# Side-chain recognition at the surface of TrmJ

The target is the tRNA (cytidine/uridine-2'-O-)-methyltransferase TrmJ from Betaproteobacteria.

Target sequence: MLQPAWILSHTTHPGNVGSAARAIKTMGFSQLILVNPKDPMVKDSSEAIALASGAGDILQNMLISPTLAKACANYSLVFGLSARDREFGPPSISLQDACELAKQAIQTDQACAFLFGTERTGLDNEELQYCTHRVKIDANPSYSSINLAQAVMIAAYEMRRNLPDITPSETLKPLAKRAKLEAIESAMVHLQEGLIAIEFLDPKHPKKLLERLRALFDRAGLQEEEVDLLRGIAKQMLRKPSRE

Starting minibinder sequence: SHSDDEDREIQKKENKELLKIMEKMLKKAQEMLKNGSGIDKDQLKAAIELFEYLIRLIKRPMAEQ

A model of the two together, with the target as the first chain:
Amino acid sequence: MLQPAWILSHTTHPGNVGSAARAIKTMGFSQLILVNPKDPMVKDSSEAIALASGAGDILQNMLISPTLAKACANYSLVFGLSARDREFGPPSISLQDACELAKQAIQTDQACAFLFGTERTGLDNEELQYCTHRVKIDANPSYSSINLAQAVMIAAYEMRRNLPDITPSETLKPLAKRAKLEAIESAMVHLQEGLIAIEFLDPKHPKKLLERLRALFDRAGLQEEEVDLLRGIAKQMLRKPSRE
Amino acid sequence: SHSDDEDREIQKKENKELLKIMEKMLKKAQEMLKNGSGIDKDQLKAAIELFEYLIRLIKRPMAEQ
């Protein structure tokens, strides 16, 4: 069954990720996506696990994407939560109107997502370019600061009010796909080349380490996004700066 | 099953050995970045990121035990 995804871009504190996972599970959602979080191993953070409470399954199943472009590519509607009015950018709508559009998208088998920026500054102008709509949560104008996990809870609650028959914990699989064998093998080749290029692997005797890494990746069940991360790192190990 | 217990022990030993290797590589890369090495600093930073990621990945199954 199609449900909205909940995307956190450039999150810096694993606790907010855990609290966000709890918030969406409380409201019957399960599709959490992180884009370029400060700690890419947030799934194993003791703080995130503790704050997720009974939503550890969402935390463990969440997708981690290297870019917002990739995370948003398959969505027809992306609602960017922004606390500030801006002269430029996508059209601004109320949270209620955003949730009504999301309901219509779900009913017509179109993917939609809610996107949240960093804890300190929210979505920047570049991130807003991936949004079809801006959504402002109306708050007290004398004190309008809303914590990231609180913003997620408010949006998830409003969305739940529009979809009262969504079952909370049983219904939805993560959008994440397990990597194909060919993709893992390609990443292994790139990692080998990268490690040789920086002289951390002897090209005459590479096999034992590579076999151990391959076994690790096989039992870890790498997702496509994790393989992409590894490939990007390997590319950086191979890249020689032209001017530095 | 006894076979399952043996497999778990073998896996724990392999993870421990791989963890030692990754920690040594991480330390070496960090020292090379700090002290200078002739290898580009951005390439070394990428290697550090790799080794940190791999260490966390190895520990993921161990933390669940």

Every structure and every effect on binding described here is computed, not measured.

## The rim near target Arg134 and Glu199

The first design changes binder Asp7 to Glu, Gln11 to Ile, Gly38 to His and Asp42 to His. Predicted affinity increases. The longer Glu7, in the first helix, forms a salt bridge with target Arg134, where Asp7 had no lasting partner. In the loop, His38 gains a hydrogen bond to target Glu199. Ile11 only grazes target Arg219, and His42 stays free. The new polar contacts plausibly explain the gain, and all four changes carry forward into the running best.

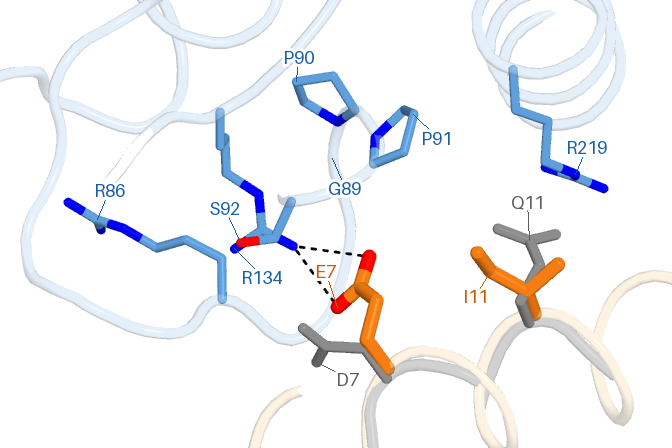
Asp7 to Glu and Gln11 to Ile near target Arg134 and Arg219, with old side chains overlaid in gray, new ones in orange and target residues in blue. In every panel, a dashed line is a polar contact in that particular model; only those that persist from model to model count as bonds in the text.

## The hydrophobic face and its borders

Asn15 to Glu, Lys28 to Val, Asp40 to Phe and Ala47 to Met together rank far lower. The model cannot place this binder reliably, so its contacts are unknown. Asn15 had hydrogen-bonded to target Arg219, and Ala47 sat near target Ile198 and Met237, where methionine may lack room.

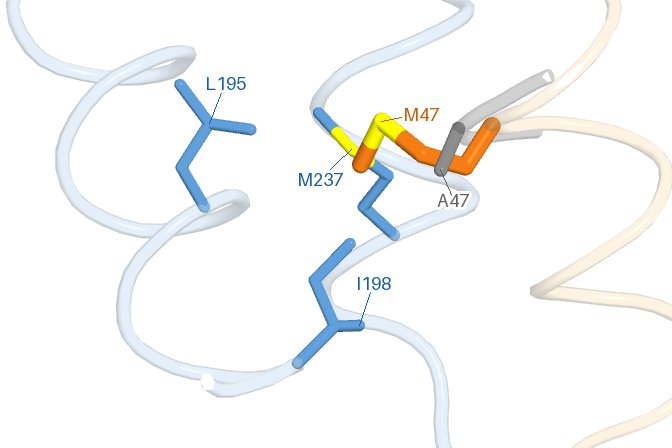
Ala47 to Met, overlaid on the earlier pose beside target Leu195, Ile198 and Met237.

With Glu14 to Ile, Ala46 to Thr and Leu54 to Arg, predicted affinity decreases sharply. Again no dependable arrangement emerges. Leu54 had rested against target Leu213 and Phe217, so the cost of burying a charge is a likely cause. Glu14's salt bridge to target Arg212 is also forfeited.

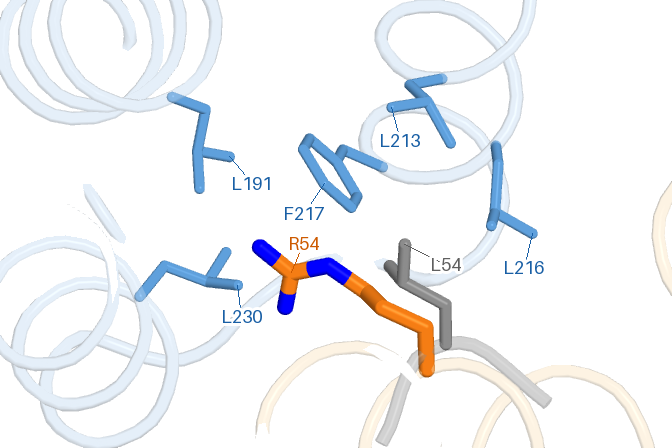
Leu54 to Arg, overlaid on the earlier pose near target Leu213 and Phe217.

Combining Leu18 to Ile, Ile21 to Gln and Arg60 to Lys is predicted to weaken binding. Ile18 keeps target Leu216 but trades Leu213 for Arg212, to which Gln21 hydrogen-bonds. The shorter Lys60 loses the salt bridge to target Glu226. The new hydrogen bond apparently cannot repay these losses.

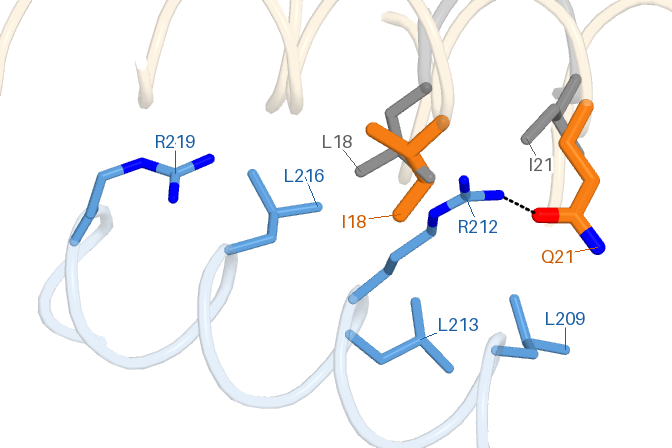
Leu18 to Ile and Ile21 to Gln beside target Arg212, Leu213 and Leu216.

Lys16 to Glu, Met25 to Lys and Glu52 to Lys leave predicted affinity about level, and are not kept. Positions 16 and 52 stay clear of the target. Lys25 gives up target Leu209 but still lies against Phe200 and hydrogen-bonds to its backbone, perhaps an even exchange.

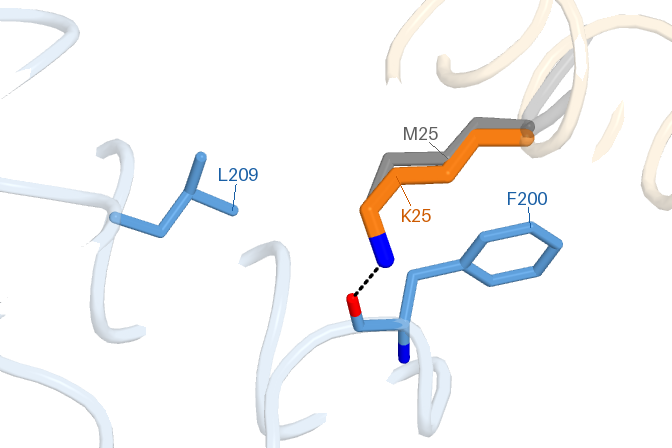
Met25 to Lys beside target Phe200 and Leu209.

A design with Leu18 to Glu, Gln43 to Phe and Leu44 to Ala ranks far below the running best. Glu18 pairs with target Arg219 but abandons Leu213 and Leu216. Phe43 still touches target Ile198 and Met237, but its ring cannot supply glutamine's hydrogen bonds to the backbone of Met237 and Arg239. Ala44 loses a marginal contact. The mismatches at 18 and 43 may both contribute.

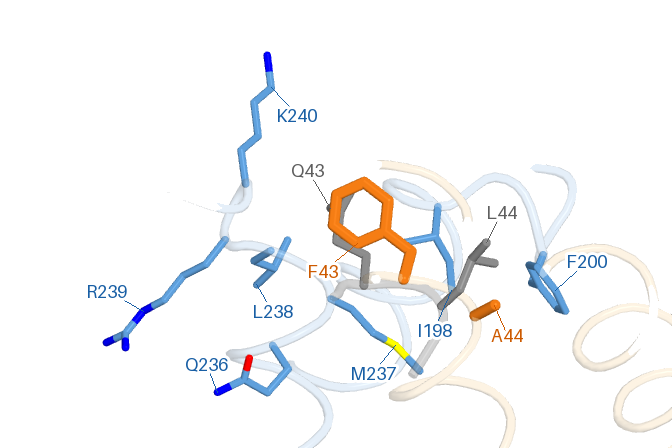
Gln43 to Phe and Leu44 to Ala near target Ile198, Phe200, Met237 and Arg239.

## Around target Glu226 and Leu230

Leu44 to Phe, Leu50 to Ile and Tyr53 to Met rank about the same, so the running best stands. Phe44 gains contact with target Ile198 and Phe200, while Ile50 shifts from Leu191 toward Ile233 and Ala234. Met53 stays against target Leu229 and Leu230 without tyrosine's hydrogen bond to Glu226. These sites seem to accept some hydrophobic exchanges.

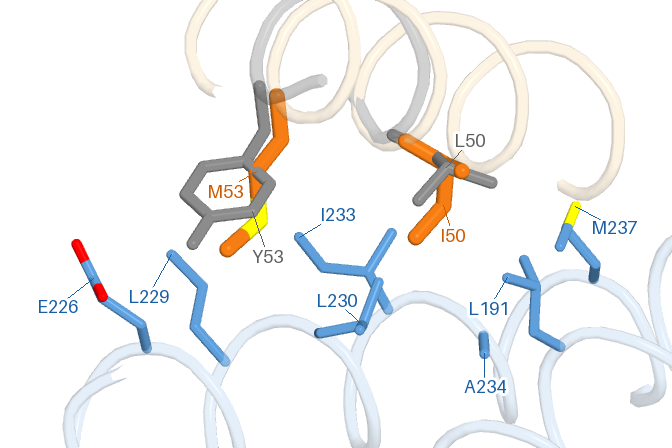
Leu50 to Ile and Tyr53 to Met near target Leu229, Leu230, Ile233 and Met237.

Leu18 to Glu, Asp40 to Tyr and Tyr53 to Arg are predicted to weaken binding greatly. The binder sits differently, and Tyr40 loses touch with target Pro241. Glu18 and Arg53 form salt bridges with target Arg212 and Glu226, respectively, but both leave the leucines their predecessors covered. Ion pairs appear to be poor substitutes for that packing.

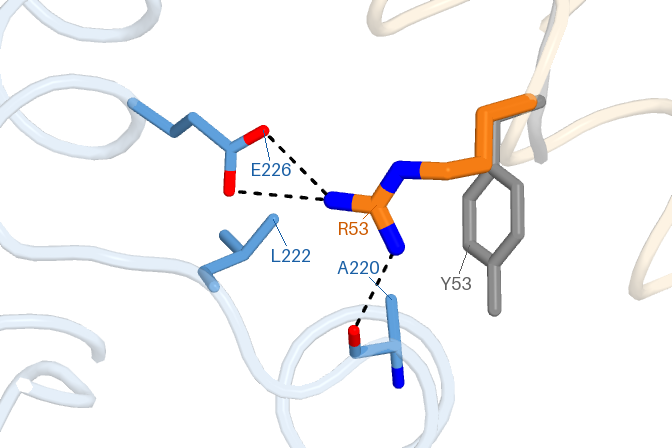
Tyr53 to Arg near target Ala220, Leu222 and Glu226, with the old binder overlaid on the new pose.

Predicted affinity decreases with Glu14 to Leu, Met32 to Glu, Tyr53 to Met and Gln65 to Asn. Leu14 exchanges the salt bridge to target Arg212 for contact with Phe88, and Asn65 moves from target Ala220 to Asp97. Met53 sits as it did when tolerated earlier. Glu32 only brushes target Phe200, an aromatic ring that probably suits methionine better than a carboxylate.

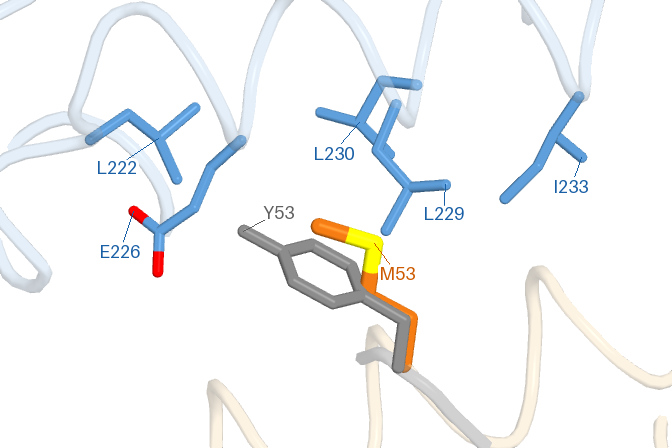
Tyr53 to Met beside target Glu226, Leu229 and Leu230.

The next design, with Glu7 to Asp, Phe51 to Val and Ile58 to Tyr, ranks lower. The shorter Asp7 no longer pairs with target Arg134, and the small Val51 loses target Leu195 and Phe200. Tyr58 leaves target Leu216, though it gains a backbone hydrogen bond with Arg219. Any of these losses could matter.

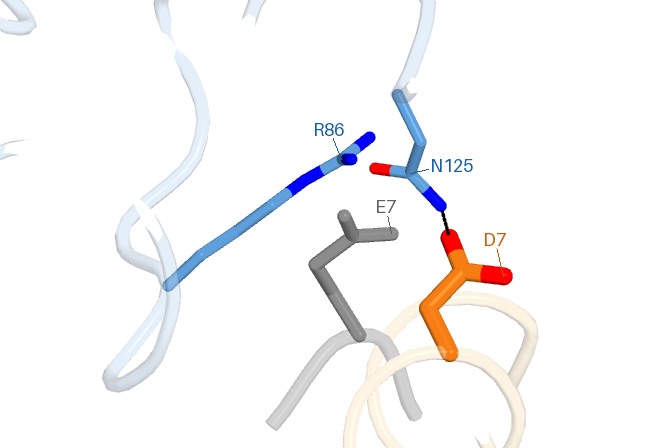
Glu7 to Asp near target Arg86 and Asn125, with the old binder overlaid on the new pose.

Glu14 to Leu, Lys20 to Ala, Asp40 to Ala and Tyr53 to Phe barely move predicted affinity and are set aside. Ala20 remains free, Ala40 still meets target Pro241, and Phe53 preserves tyrosine's packing. Leu14 again swaps target Arg212 for Phe88, suggesting that Glu14's salt bridge and Tyr53's hydroxyl are both dispensable in this setting.

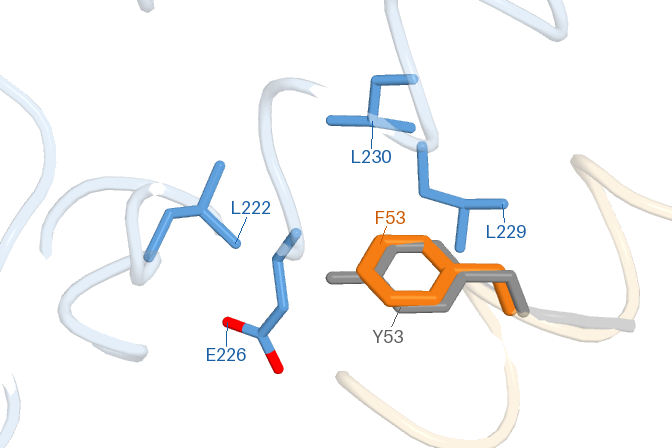
Tyr53 to Phe beside target Glu226, Leu229 and Leu230.

Together, Glu14 to Pro, Met32 to Ala, Glu49 to Asn and Tyr53 to Trp are predicted to weaken binding. Trp53 keeps the old packing and adds target Met41, but Ala32 loses target Phe200 and Asn49 loses Ile233. Pro14 drops the salt bridge and may distort the first helix. Met32 has now been replaced in two lower-ranking designs, though never alone.

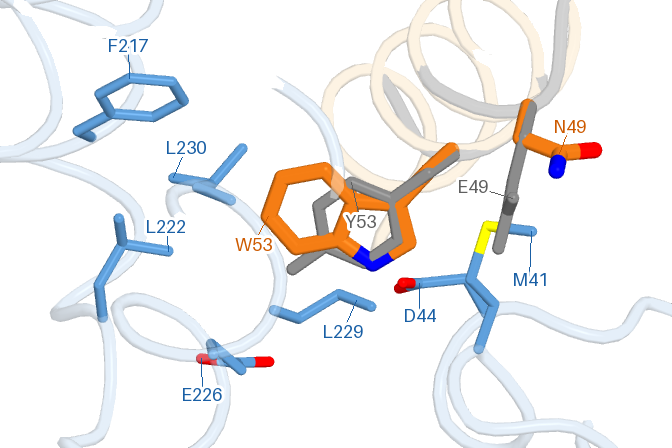
Tyr53 to Trp and Glu49 to Asn near target Met41, Glu226 and Leu230, with the old binder overlaid on the new pose.

His2 to Pro, Tyr53 to Phe and Pro61 to Asp rank higher and become part of the running best. Pro2, like His2, has no partner. Phe53 adds target Leu222 to its neighbors, and Asp61 forms a salt bridge with target Arg219 where proline made no steady contact. Binder Arg60 also gains a hydrogen bond to the backbone of target Ala220. Since Phe53 appeared earlier without a net gain, Asp61 is the likelier contributor, but it is not tested alone.

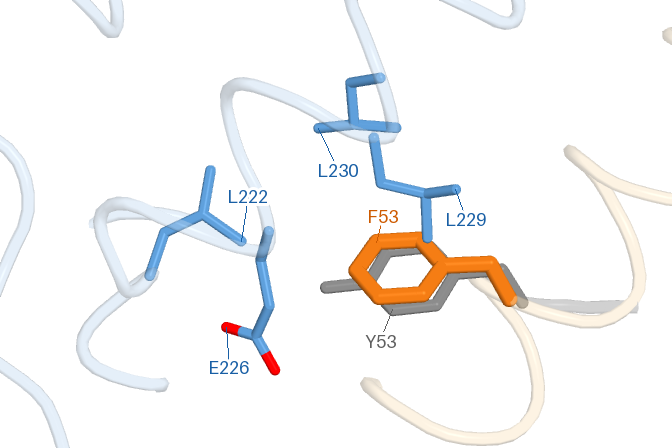
Tyr53 to Phe among target Leu222, Glu226, Leu229 and Leu230.

## The surface from target Leu216 to Met237

Predicted affinity decreases steeply with Lys28 to Val, Ala46 to Phe and Leu50 to Arg. No trustworthy placement is found. Leu50 had nestled among target Leu191, Leu195 and Met237, which offer a charge no partner. Phe46 may also crowd target Gln236, which alanine already touched.

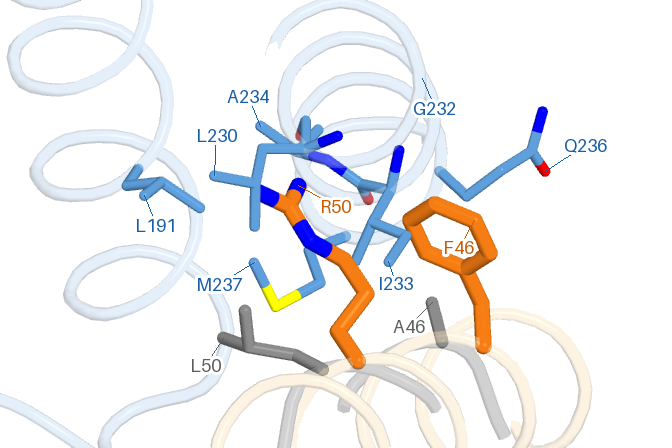
Leu50 to Arg and Ala46 to Phe, overlaid on the earlier pose near target Leu191, Gln236 and Met237.

Ala29 to Arg, Ala47 to Val, Glu49 to Val and Leu57 to Arg rank much lower. The first three keep their target neighbors, although binder Lys28 and Met32 lose target Phe200. Arg57 forms a salt bridge with target Glu226 but vacates the patch of Leu216, Phe217 and Leu222. Once more, trading hydrophobic contact for an ion pair looks costly.

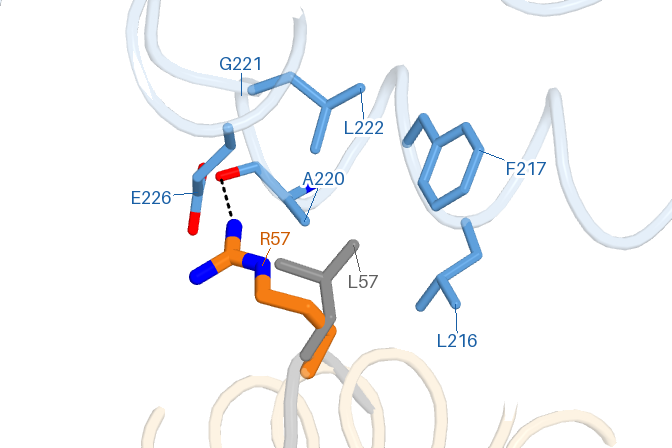
Leu57 to Arg near target Leu216, Phe217, Leu222 and Glu226.

The set of Glu6 to Pro, Gln43 to Ala, Leu50 to Trp and Asp61 to Arg is predicted to weaken binding markedly. Trp50 spreads onto target Phe217, Leu230 and Ile233, yet wider contact need not mean a better fit. Ala43 loses glutamine's hydrogen bonds to the target backbone. Arg61 bonds to the backbone of target Arg219, but replaces an attractive charge with a like one. Pro6 touches no target residue.

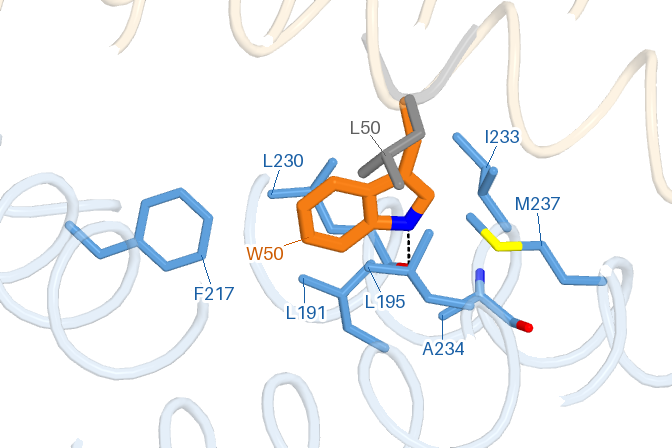
Leu50 to Trp among target Leu191, Phe217, Leu230, Ile233 and Met237.

Predicted affinity is essentially unchanged by Glu23 to Gln, Met25 to Lys and Asp40 to Ala, and none is adopted. Gln23 stays free and Ala40 retains target Pro241. Lys25 gives up methionine's packing for a hydrogen bond to the backbone of target Phe200, again suggesting a forgiving position.

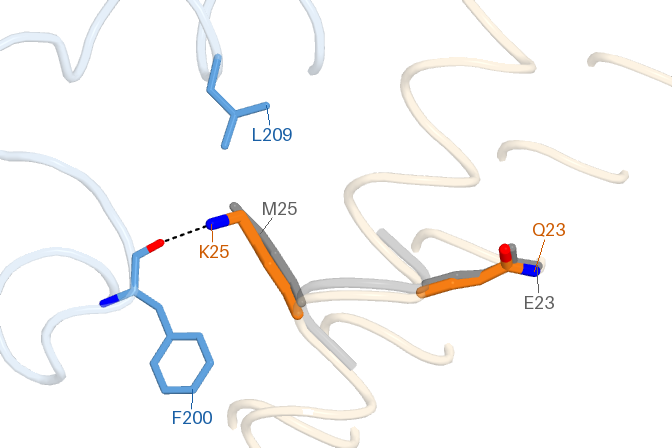
Met25 to Lys and Glu23 to Gln, with target Phe200 and Leu209.

Leu44 to Tyr, Ala46 to Val and Ile58 to Arg rank far lower. Tyr44 settles against target Phe200, Val46 adds Ile233 and Met237, and Arg58 still touches Leu216. Elsewhere, binder Glu17 loses its salt bridge to target Arg212, and His38 loses Glu199. The contacts do not readily explain so large a drop, though crowding at 46 or a charge beside Leu216 may contribute.

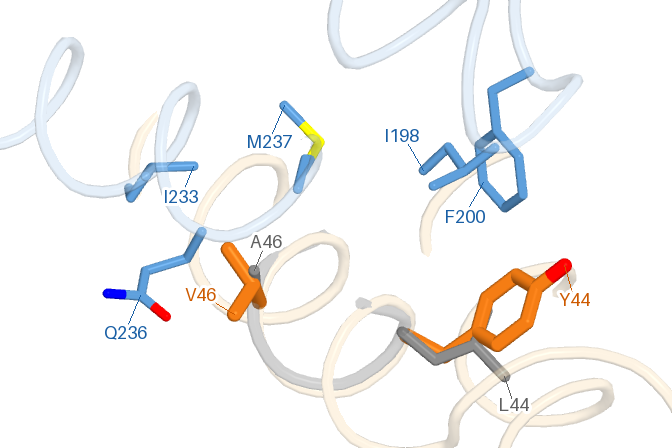
Ala46 to Val and Leu44 to Tyr near target Phe200, Ile233, Gln236 and Met237.

## The whole interface

The best design overall carries His2 to Pro, Asp7 to Glu, Gln11 to Ile, Gly38 to His, Asp42 to His, Tyr53 to Phe and Pro61 to Asp. It ranks far higher than the start, and its interface is predicted with confidence.

Final minibinder sequence: SPSDDEEREIIKKENKELLKIMEKMLKKAQEMLKNGSHIDKHQLKAAIELFEFLIRLIKRDMAEQ

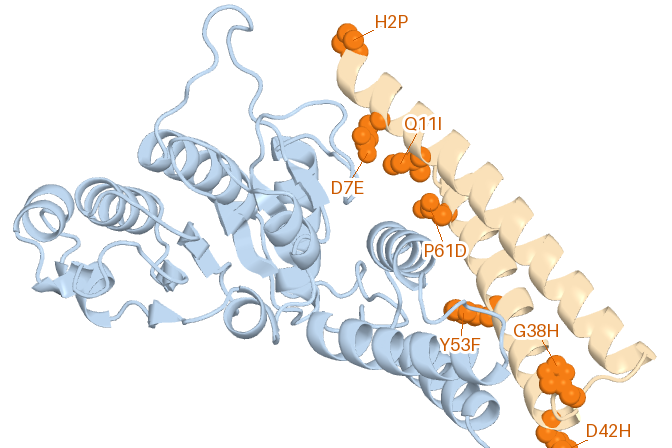
The final complex, with the target in pale blue, the binder in pale orange and side chains that differ from the start as orange spheres.

The predictions favor a hydrophobic center, with binder leucines at 18, 50, 54 and 57, Phe51 and Ile58 facing a surface that includes target Leu191, Leu195, Leu213, Leu216 and Phe217. Binder position 53 suits an uncharged side chain such as phenylalanine against target Leu229 and Leu230, and Met32 helps cover target Phe200.

Around that center, they favor polar side chains with the reach to meet a partner: binder Glu7 for target Arg134, His38 for Glu199, Gln43 for the backbone of Met237 and Arg239, Arg60 for Glu226, and Asp61 for Arg219. Binder positions 25 and 40 seem more permissive, accepting lysine and alanine respectively.

Because changes come in groups, each preference is an inference. The predictions most consistently disfavor charges in the hydrophobic center, even when they find a salt bridge. They also argue against enlarging binder Ala46 or Ala47, or giving up the hydrogen bonds of Gln43.